# Binding a bacterial DUF814 domain with a helical minibinder

The target is a bacterial protein containing a DUF814 domain. Its binding site combines helical surface, bearing both nonpolar and charged side chains, with neighbouring loops.

Target sequence: MALARDYKIGNYPCPAGGCLLTDPGFSRRMKDLMAHSEITLNDIELLKVGRHFRLSHSCKIIIGRNKEENERILKLSKVGDLCFEPKEVMGPIGIGRGDFDQIAIFLACQIMARYSDGNNKVGIIYQRLPDGEKSLLRAKPMQNPELQNFRI

Starting binder, 72 residues: SRERRREERRLLRQVLQILEDYSVEEIEANPELQRLFLEVLREMKRYEQDPETEPEPVYEAVERFNEAARNQ

The predicted pose of the binder on its target:
Amino acid sequence: MALARDYKIGNYPCPAGGCLLTDPGFSRRMKDLMAHSEITLNDIELLKVGRHFRLSHSCKIIIGRNKEENERILKLSKVGDLCFEPKEVMGPIGIGRGDFDQIAIFLACQIMARYSDGNNKVGIIYQRLPDGEKSLLRAKPMQNPELQNFRI
Amino acid sequence: SRERRREERRLLRQVLQILEDYSVEEIEANPELQRLFLEVLREMKRYEQDPETEPEPVYEAVERFNEAARNQ
Repeated sequence: MALARDYKIGNYPCPAGGCLLTDPGFSRRMKDLMAHSEITLNDIELLKVGRHFRLSHSCKIIIGRNKEENERILKLSKVGDLCFEPKEVMGPIGIGRGDFDQIAIFLACQIMARYSDGNNKVGIIYQRLPDGEKSLLRAKPMQNPELQNFRI
Repeated sequence: SRERRREERRLLRQVLQILEDYSVEEIEANPELQRLFLEVLREMKRYEQDPETEPEPVYEAVERFNEAARNQ
């Protein structure tokens, strides 16, 4: 009979187990998810990567910290998500999940601009996946005190 | 209430333990485990949203998941 850990196919994310149990950020993001949506397994996997911002009762944005996280977040994206990326400057990928109204899109673009190169209005392209029309918003970077209001 | 918050922490710990023991990929690849885990999440959500709910349905859903997982 194979060992118990051999039955856990996929990555073993932490030595000795227990990393999720001791990660208050993951617990906080899990509670946020349960409070605001029906839950899929994709949603839970997304909780493990990126910076998370609750923009409204109906939506959040997840922003990669580096190239590896950007790739992971894109791989986890679903039909109907919004994909945010900077135009013409370096910066992260953001995935918006849930129901975005105009205010939420604007907030998401300000947060994206905060993590992108540039220091005035930053062009942010957004698109409903997989093939929605691309739109452009120019947004000033959100400042850190305001950012805390949305950080999960 | 303080008692309910303590129970909530215990229940959440149960859910997180499943995610420590099994990756999402492992759960997703097994339709029975996927169904049972989503049931755990639904019961946990009910407990979070409705203060009149009891914790037993969450524990029972966790046990059904764990029993099925042992039989894999």

At the start, binder helix 1 lies against the target's Leu21, Phe26 and Lys31, helix 2 meets target Leu41, and helix 3 reaches from there to target Met34. Each mutant is made from the running best and compared with it. All structures and binding outcomes here are computer predictions, not measurements.

## 1. Gln49 to Asn

Binder Gln49, in helix 3, only grazes target Met34 and Ala35. Versus the running best, the Asn mutant is predicted to bind far better, and it is carried forward.

Asn49 hydrogen-bonds to the backbone of target Met34, probably because the shorter side chain places its amide at a suitable distance. The gain comes even though binder Lys45 loses its salt bridge to target Glu38 and its backbone hydrogen bond to target Ser37.

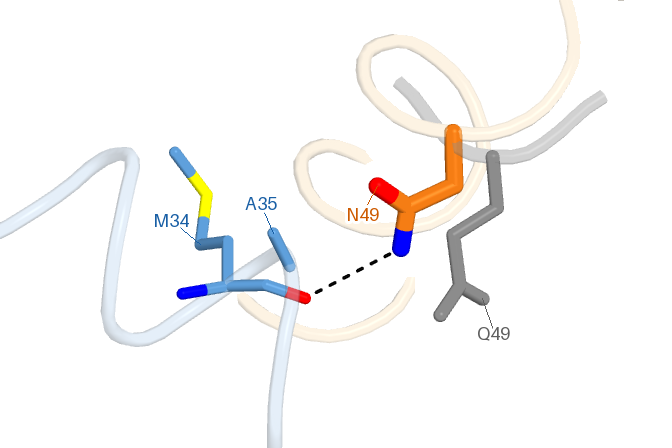
Gln49 to Asn beside target Met34 and Ala35, with the old side chain gray, the new one orange and target residues blue. Only one of the repeated predictions is pictured each time, with dashes for its possible hydrogen bonds; the text follows the consensus of the predictions, so the two can differ.

## 2. Asp21 to Ser

Binder Asp21, in helix 1, brushes target Lys8. Changing it to Ser leaves predicted binding about as it was, and the running best stands.

Ser21 makes no lasting contact, which suggests that the acid contributes little.

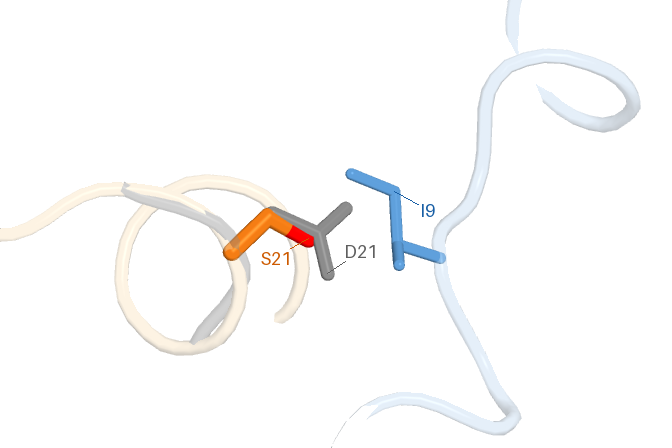
Asp21 to Ser near target Ile9, with the old binder overlaid on the new pose.

## 3. Glu20 to Arg and Leu38 to Ile

Binder Glu20, in helix 1, lies along the target's Gly18–Leu21 loop and hydrogen-bonds to the backbone of its Cys19 and Leu20. Binder Leu38, in helix 3, skims target Ile39. With Arg and Ile in their places, the modelled grip is greatly loosened.

Arg20 merely rests on target Leu21, while Ile38 stays marginal. The lost hydrogen bonds are the likelier cause, though this mutant cannot separate the substitutions.

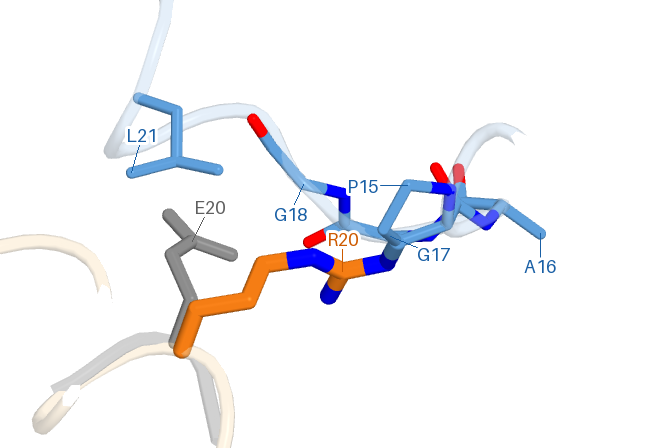
Glu20 to Arg near target Pro15 to Gly18 and Leu21, with the old binder overlaid on the new pose.

## 4. Arg13 to Tyr and Glu26 to Ser

Binder Arg13, in helix 1, rests on target Leu21, and Glu26, in helix 2, has only slight contact with target Lys8. Against the running best, the Tyr13/Ser26 mutant loses on predicted affinity.

Tyr13 still meets target Leu21, Ser26 touches target Met1, and binder Phe37 leaves target Ile44. These changes do not single out a cause.

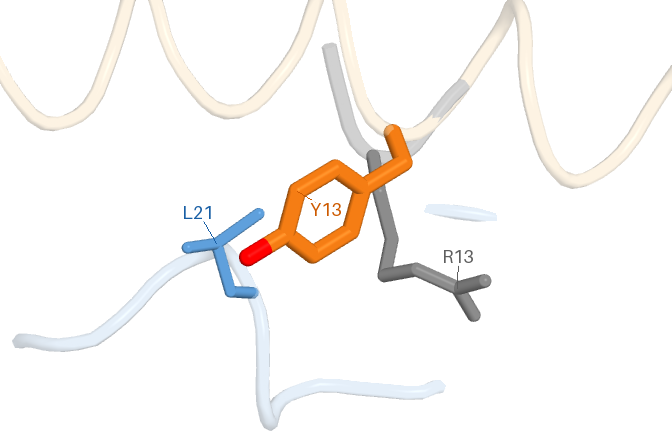
Arg13 to Tyr beside target Leu21.

## 5. Glu20 to Arg

Binder Glu20, hydrogen-bonded to the target loop, now becomes Arg on its own. Computationally, this mutant binds far less favorably than the running best.

Again Arg20 touches only target Leu21, so this substitution suffices for a large loss. Backbone NH groups pair well with a carboxylate, and arginine, itself a hydrogen-bond donor, probably cannot satisfy them.

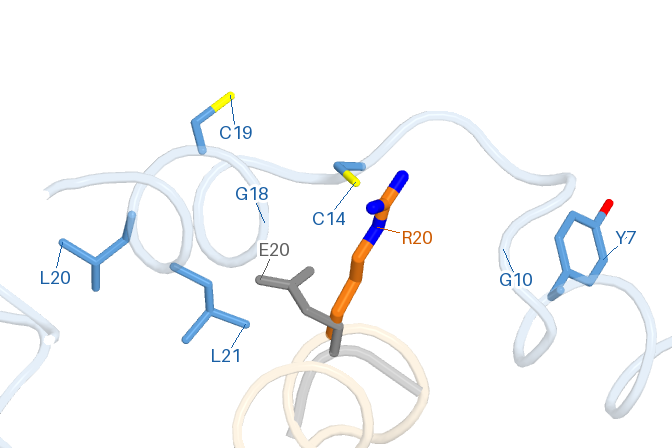
Glu20 to Arg with target Tyr7, Cys14 and the Gly18–Leu21 loop.

## 6. Asn49 to His

Binder Asn49 holds the backbone of target Met34. With His there, the binder is predicted to bind far worse than the running best.

His49 leans on target Ala35 without the hydrogen bond, and binder Glu20 loses its bond to target Cys19. The ring seems unable to reproduce the small amide's geometry.

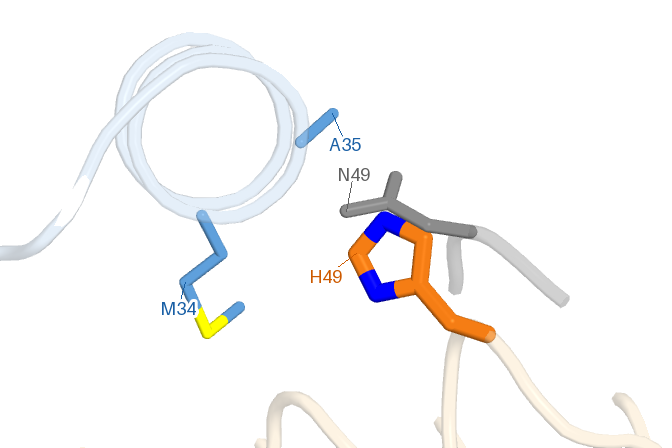
Asn49 to His beside target Met34 and Ala35.

## 7. Ser23 to Leu and Glu26 to Tyr

Binder Ser23, in the loop after helix 1, has no stable target contact, and Glu26 grazes target Lys8. Substituting Leu and Tyr, respectively, sharply reduces predicted binding.

The pose shifts, Leu23 only brushes target Tyr12, and Tyr26 finds no partner. Serine often caps the start of a helix, so helix 2 may be disturbed, but neither substitution is isolated.

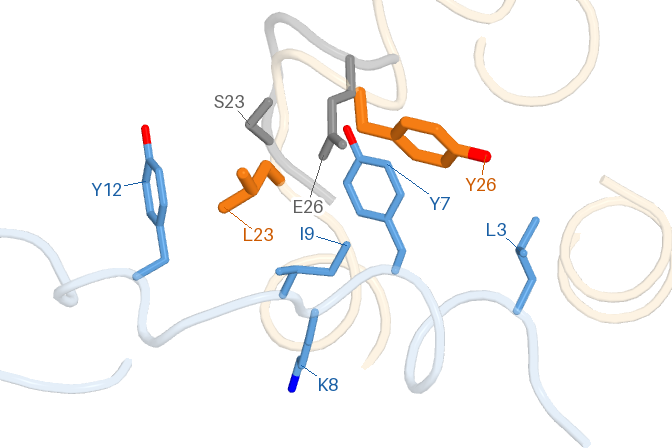
Ser23 to Leu and Glu26 to Tyr near target Leu3, Tyr7, Lys8, Ile9 and Tyr12.

## 8. Tyr22 to Glu

Binder Tyr22, in the same loop, lightly touches target Lys8. When it becomes Glu, the computed grip is much weakened.

Glu22 has no steady contact, although binder Glu25 gains a salt bridge to target Arg72. The contacts do not explain the loss; the ring may support the binder's own fold.

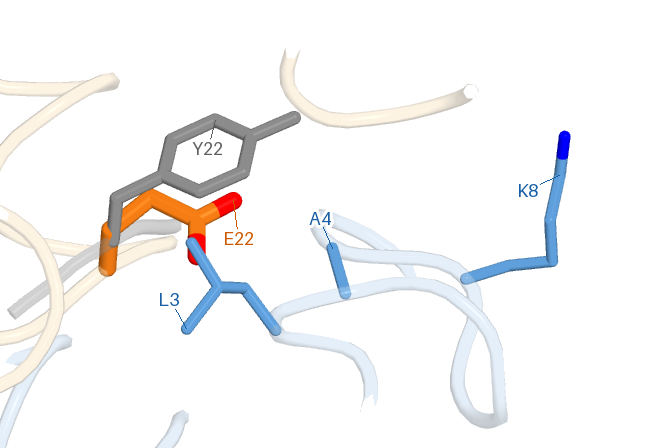
Tyr22 to Glu near target Leu3, Ala4 and Lys8.

## 9. Leu19 to Tyr

Binder Leu19, in helix 1, sits against target Ile44. The Tyr mutant loses heavily to the running best on predicted affinity.

No reliable pose emerges, so its contacts are unknown. A large ring with a hydroxyl may not fit this nonpolar spot.

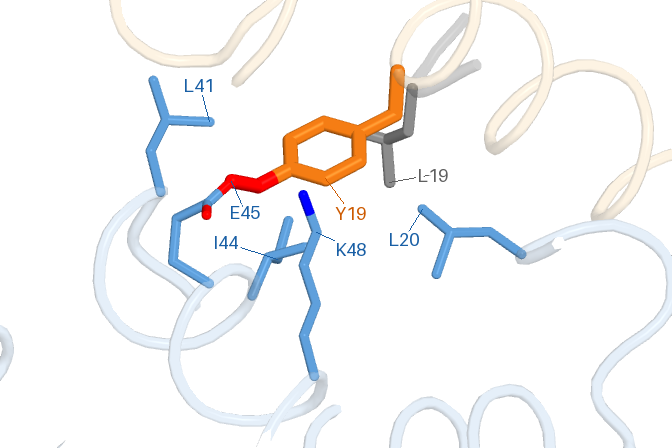
Leu19 to Tyr with target Leu20, Leu41, Ile44, Glu45 and Lys48.

## 10. Lys45 to Pro

Binder Lys45, in helix 3, lies against target Met34 and Glu38. Computationally, the Pro mutant compares unfavorably with the running best.

Pro45 keeps only the Met34 contact. Proline lacks both lysine's reach and a backbone NH, so it probably also strains the helix.

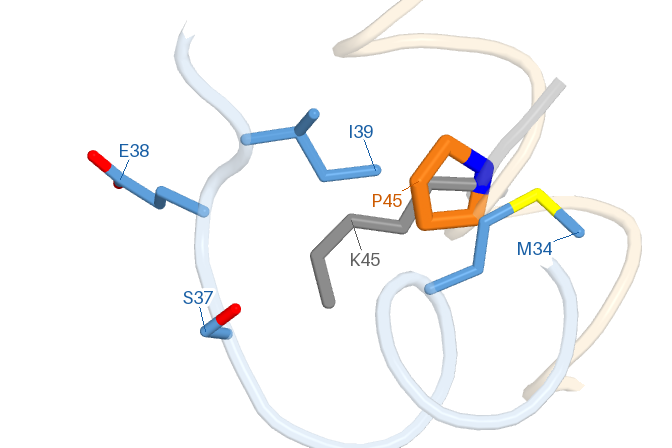
Lys45 to Pro beside target Met34, Ser37, Glu38 and Ile39.

## 11. Tyr22 to Asp and Leu38 to Glu

Binder Tyr22 and Leu38 make glancing contact with target Lys8 and Ile39, respectively. Versus the running best, the Asp22/Glu38 mutant is expected to bind far worse.

Asp22 forms a salt bridge with target Arg5, but Glu38 has no steady partner and binder Glu20 loses part of its hold on the target loop. Either substitution could be responsible, though the result echoes mutant 8.

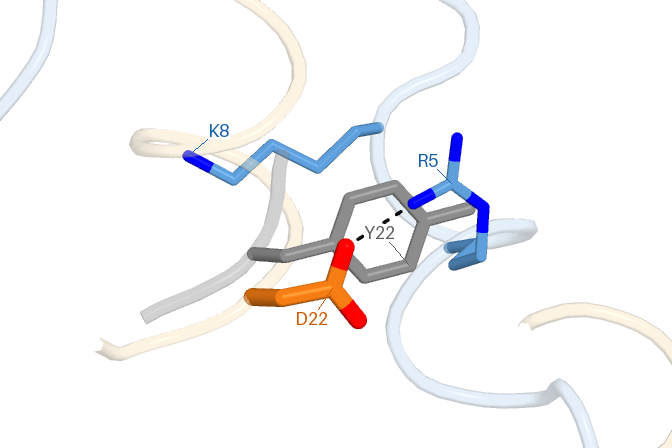
Tyr22 to Asp near target Arg5 and Lys8.

## 12. Asn49 to Tyr

Tyr replaces binder Asn49, the partner of target Met34's backbone. The effect is a steep fall in predicted binding.

Tyr49 makes no lasting contact, and binder Glu48 also leaves target Met34. As with His, a ring appears to be a poor substitute for a short amide.

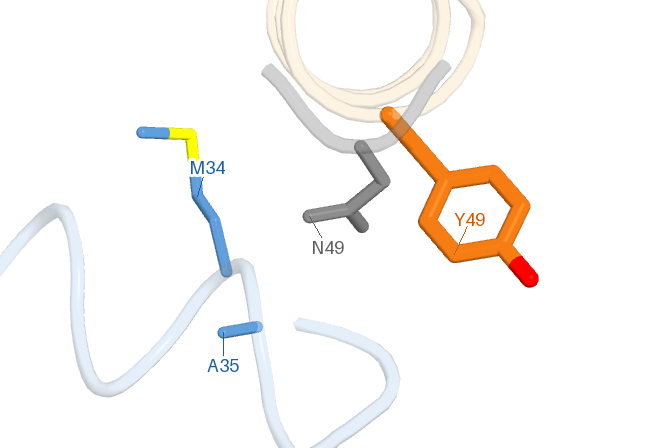
Asn49 to Tyr near target Met34 and Ala35.

## 13. Glu20 to Asp

Binder Glu20, bonded to the backbone of target Cys19 and Leu20, is shortened to Asp. The modelled grip is thereby tightened, and this mutant becomes the running best.

Asp20 hydrogen-bonds to the backbone of target Leu20 and Leu21. Binder Gln17 now meets target Leu21, and binder Leu19 meets target Phe26. The shorter acid plausibly lets helix 1 settle closer while still engaging the loop.

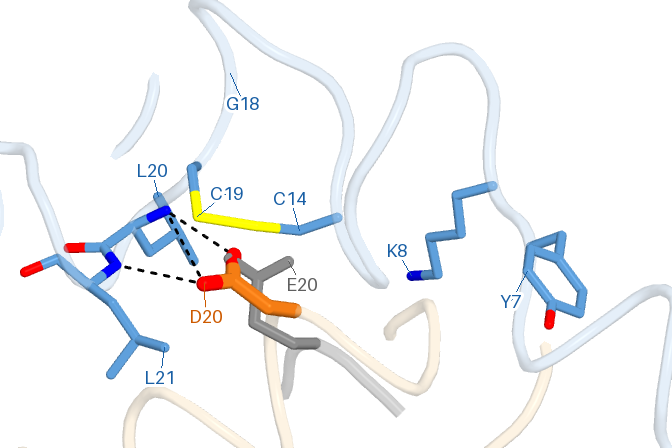
Glu20 to Asp with target Tyr7, Lys8, Cys14 and the Gly18–Leu21 loop.

## 14. Gln17 to Leu and Leu19 to Phe

Binder Gln17 rests on target Leu21, while binder Leu19 nestles among target Leu20, Phe26 and Ile44. Against the running best, the Leu17/Phe19 mutant loses badly on computed affinity.

Its pose is uncertain, as with Tyr19. Crowding by a ring at position 19 would explain both results, though Leu17 may contribute.

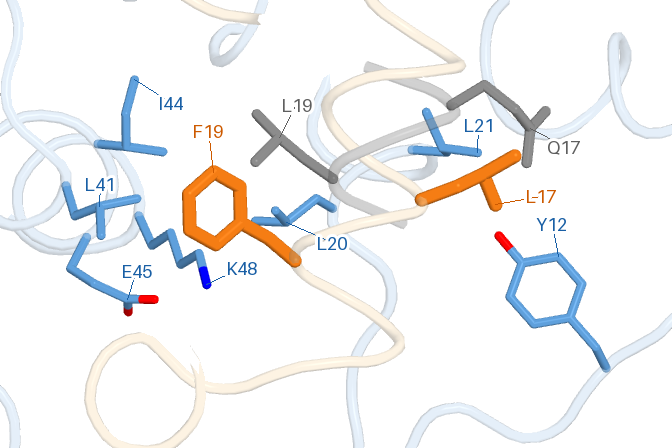
Gln17 to Leu and Leu19 to Phe with target Tyr12, Leu20, Leu21, Leu41 and Ile44.

## 15. Gln17 to Glu and Phe37 to His

Binder Gln17 touches target Leu21, and Phe37, in helix 3, covers target Leu41. With Glu and His at these positions, computed binding is far less favorable.

Both new residues keep those contacts, but binder Gln34 and Leu38 lose target Leu41. Greater polarity against the target's leucines is a plausible cost of either substitution.

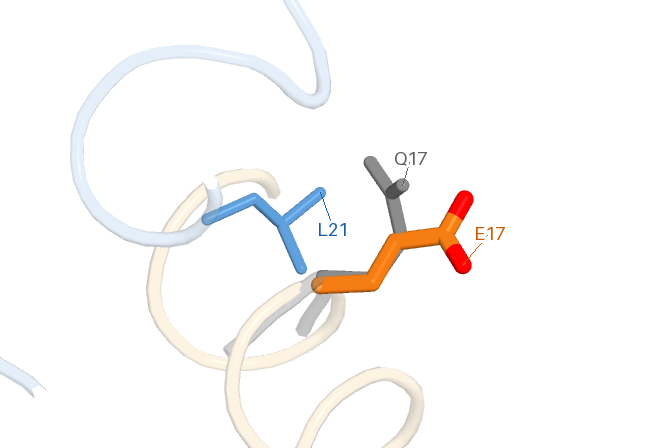
Gln17 to Glu beside target Leu21.

## 16. Val24 to Phe and Leu41 to Ala

Binder Val24, in helix 2, contacts target Leu41 and Glu45. The binder's own Leu41, in helix 3, contacts target Ile44. The Phe24/Ala41 mutant is predicted to bind worse than the running best.

Phe24 keeps the same partners, whereas Ala41 touches target Ile39 instead of Ile44. Added bulk at one position or a gap at the other could spoil the packing.

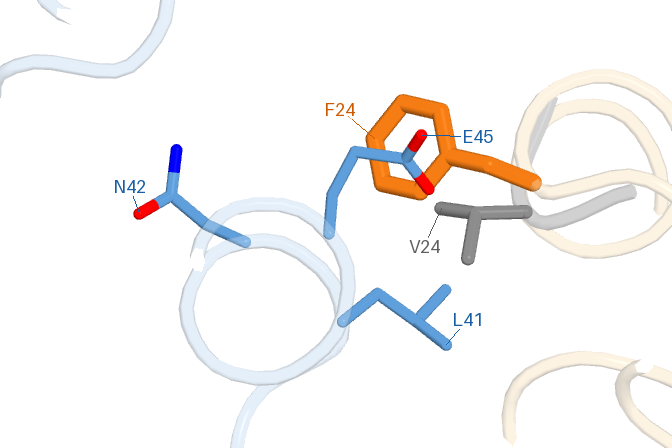
Val24 to Phe beside target Leu41, Asn42 and Glu45, with the old binder overlaid on the new pose.

## 17. Gln34 to Lys and Tyr59 to Arg

Binder Gln34, in helix 3, lies on target Leu41, while Tyr59, in helix 4, has no steady target contact. Changing them to Lys and Arg boosts predicted binding, and both are carried forward.

Lys34 still lies on target Leu41, Arg59 stays off the interface, and binder Phe37 regains target Ile44. No new salt bridge explains the gain, and neither substitution can be credited alone.

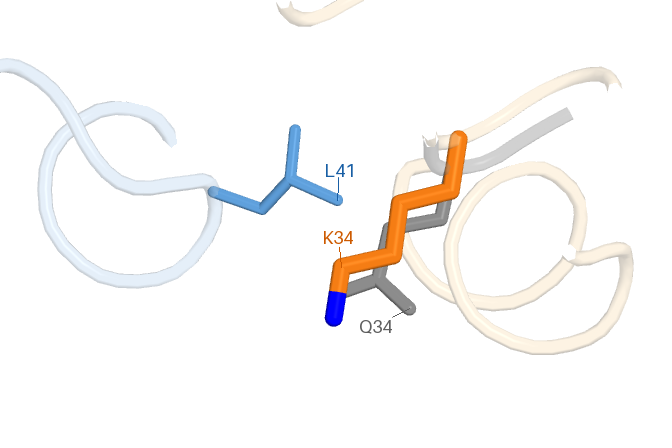
Gln34 to Lys beside target Leu41.

## 18. Glu26 to Ser

Binder Glu26, now without a stable target contact, becomes Ser. The modelled grip stays about the same, and the running best is retained.

Ser26 likewise has no partner. This points to Tyr13 as the liability in mutant 4, although the background differs.

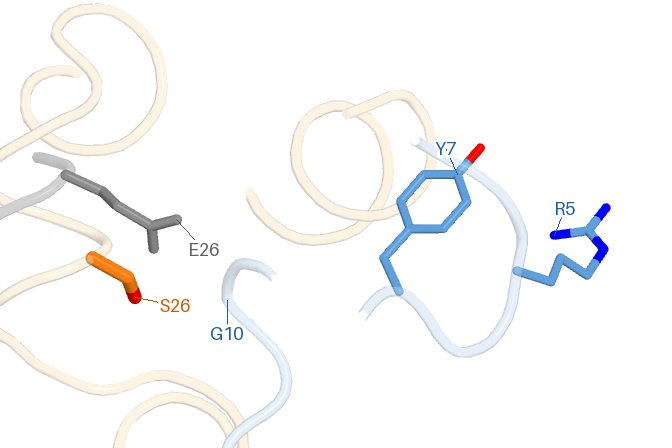
Glu26 to Ser near target Arg5, Tyr7 and Gly10.

## 19. Asp20 to Ile

Binder Asp20 hydrogen-bonds to the backbone of target Leu20 and Leu21. Against the running best, the Ile mutant loses by a wide margin on predicted affinity.

Ile20 only rests on target Leu21. Like Arg, it offers no side-chain acceptor, probably leaving the loop's NH groups unsatisfied.

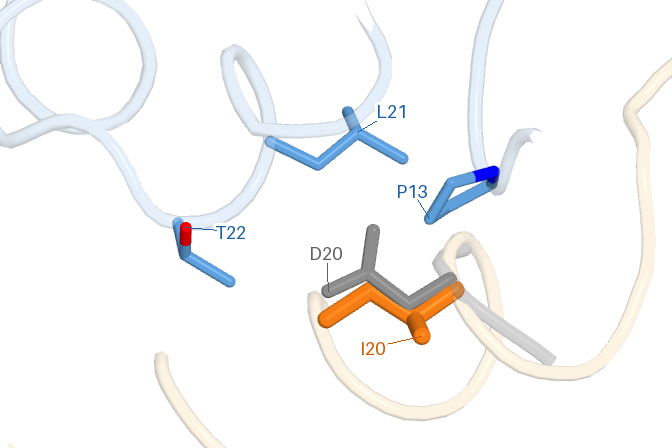
Asp20 to Ile near target Pro13, Leu21 and Thr22, with the old binder overlaid on the new pose.

## What the target wants from a binder

The best design is mutant 17, which combines Glu20 to Asp, Gln34 to Lys, Gln49 to Asn and Tyr59 to Arg. It has a confidently modelled interface and is predicted to bind far better than the starting binder.

Final sequence: SRERRREERRLLRQVLQILDDYSVEEIEANPELKRLFLEVLREMKRYENDPETEPEPVREAVERFNEAARNQ

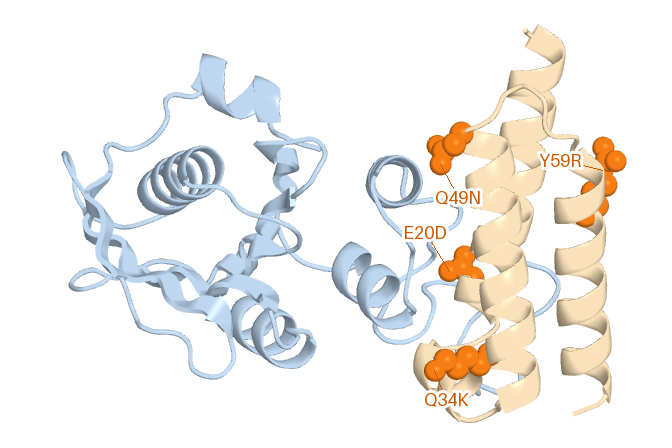
The final complex, with the target pale blue, the binder pale orange and side chains that differ from the start as orange spheres.

The predictions favor short polar side chains that hydrogen-bond to the target's backbone: an acid at binder position 20, preferably Asp, for the Leu20–Leu21 loop, and Asn at position 49 for Met34. Between them, they favor keeping nonpolar packing, with binder Leu16 and Leu19 on target Phe26, and binder Val24, Phe37 and Leu41 on the target's Leu41–Ile44 patch. Binder Lys34 and Arg59 are supported only as a pair, while positions 21 and 26 tolerate Ser.

The predictions disfavor Arg or Ile at binder position 20, rings at 19 or 49, proline at 45, and an acid in place of Tyr22, despite that residue's slight contact with the target.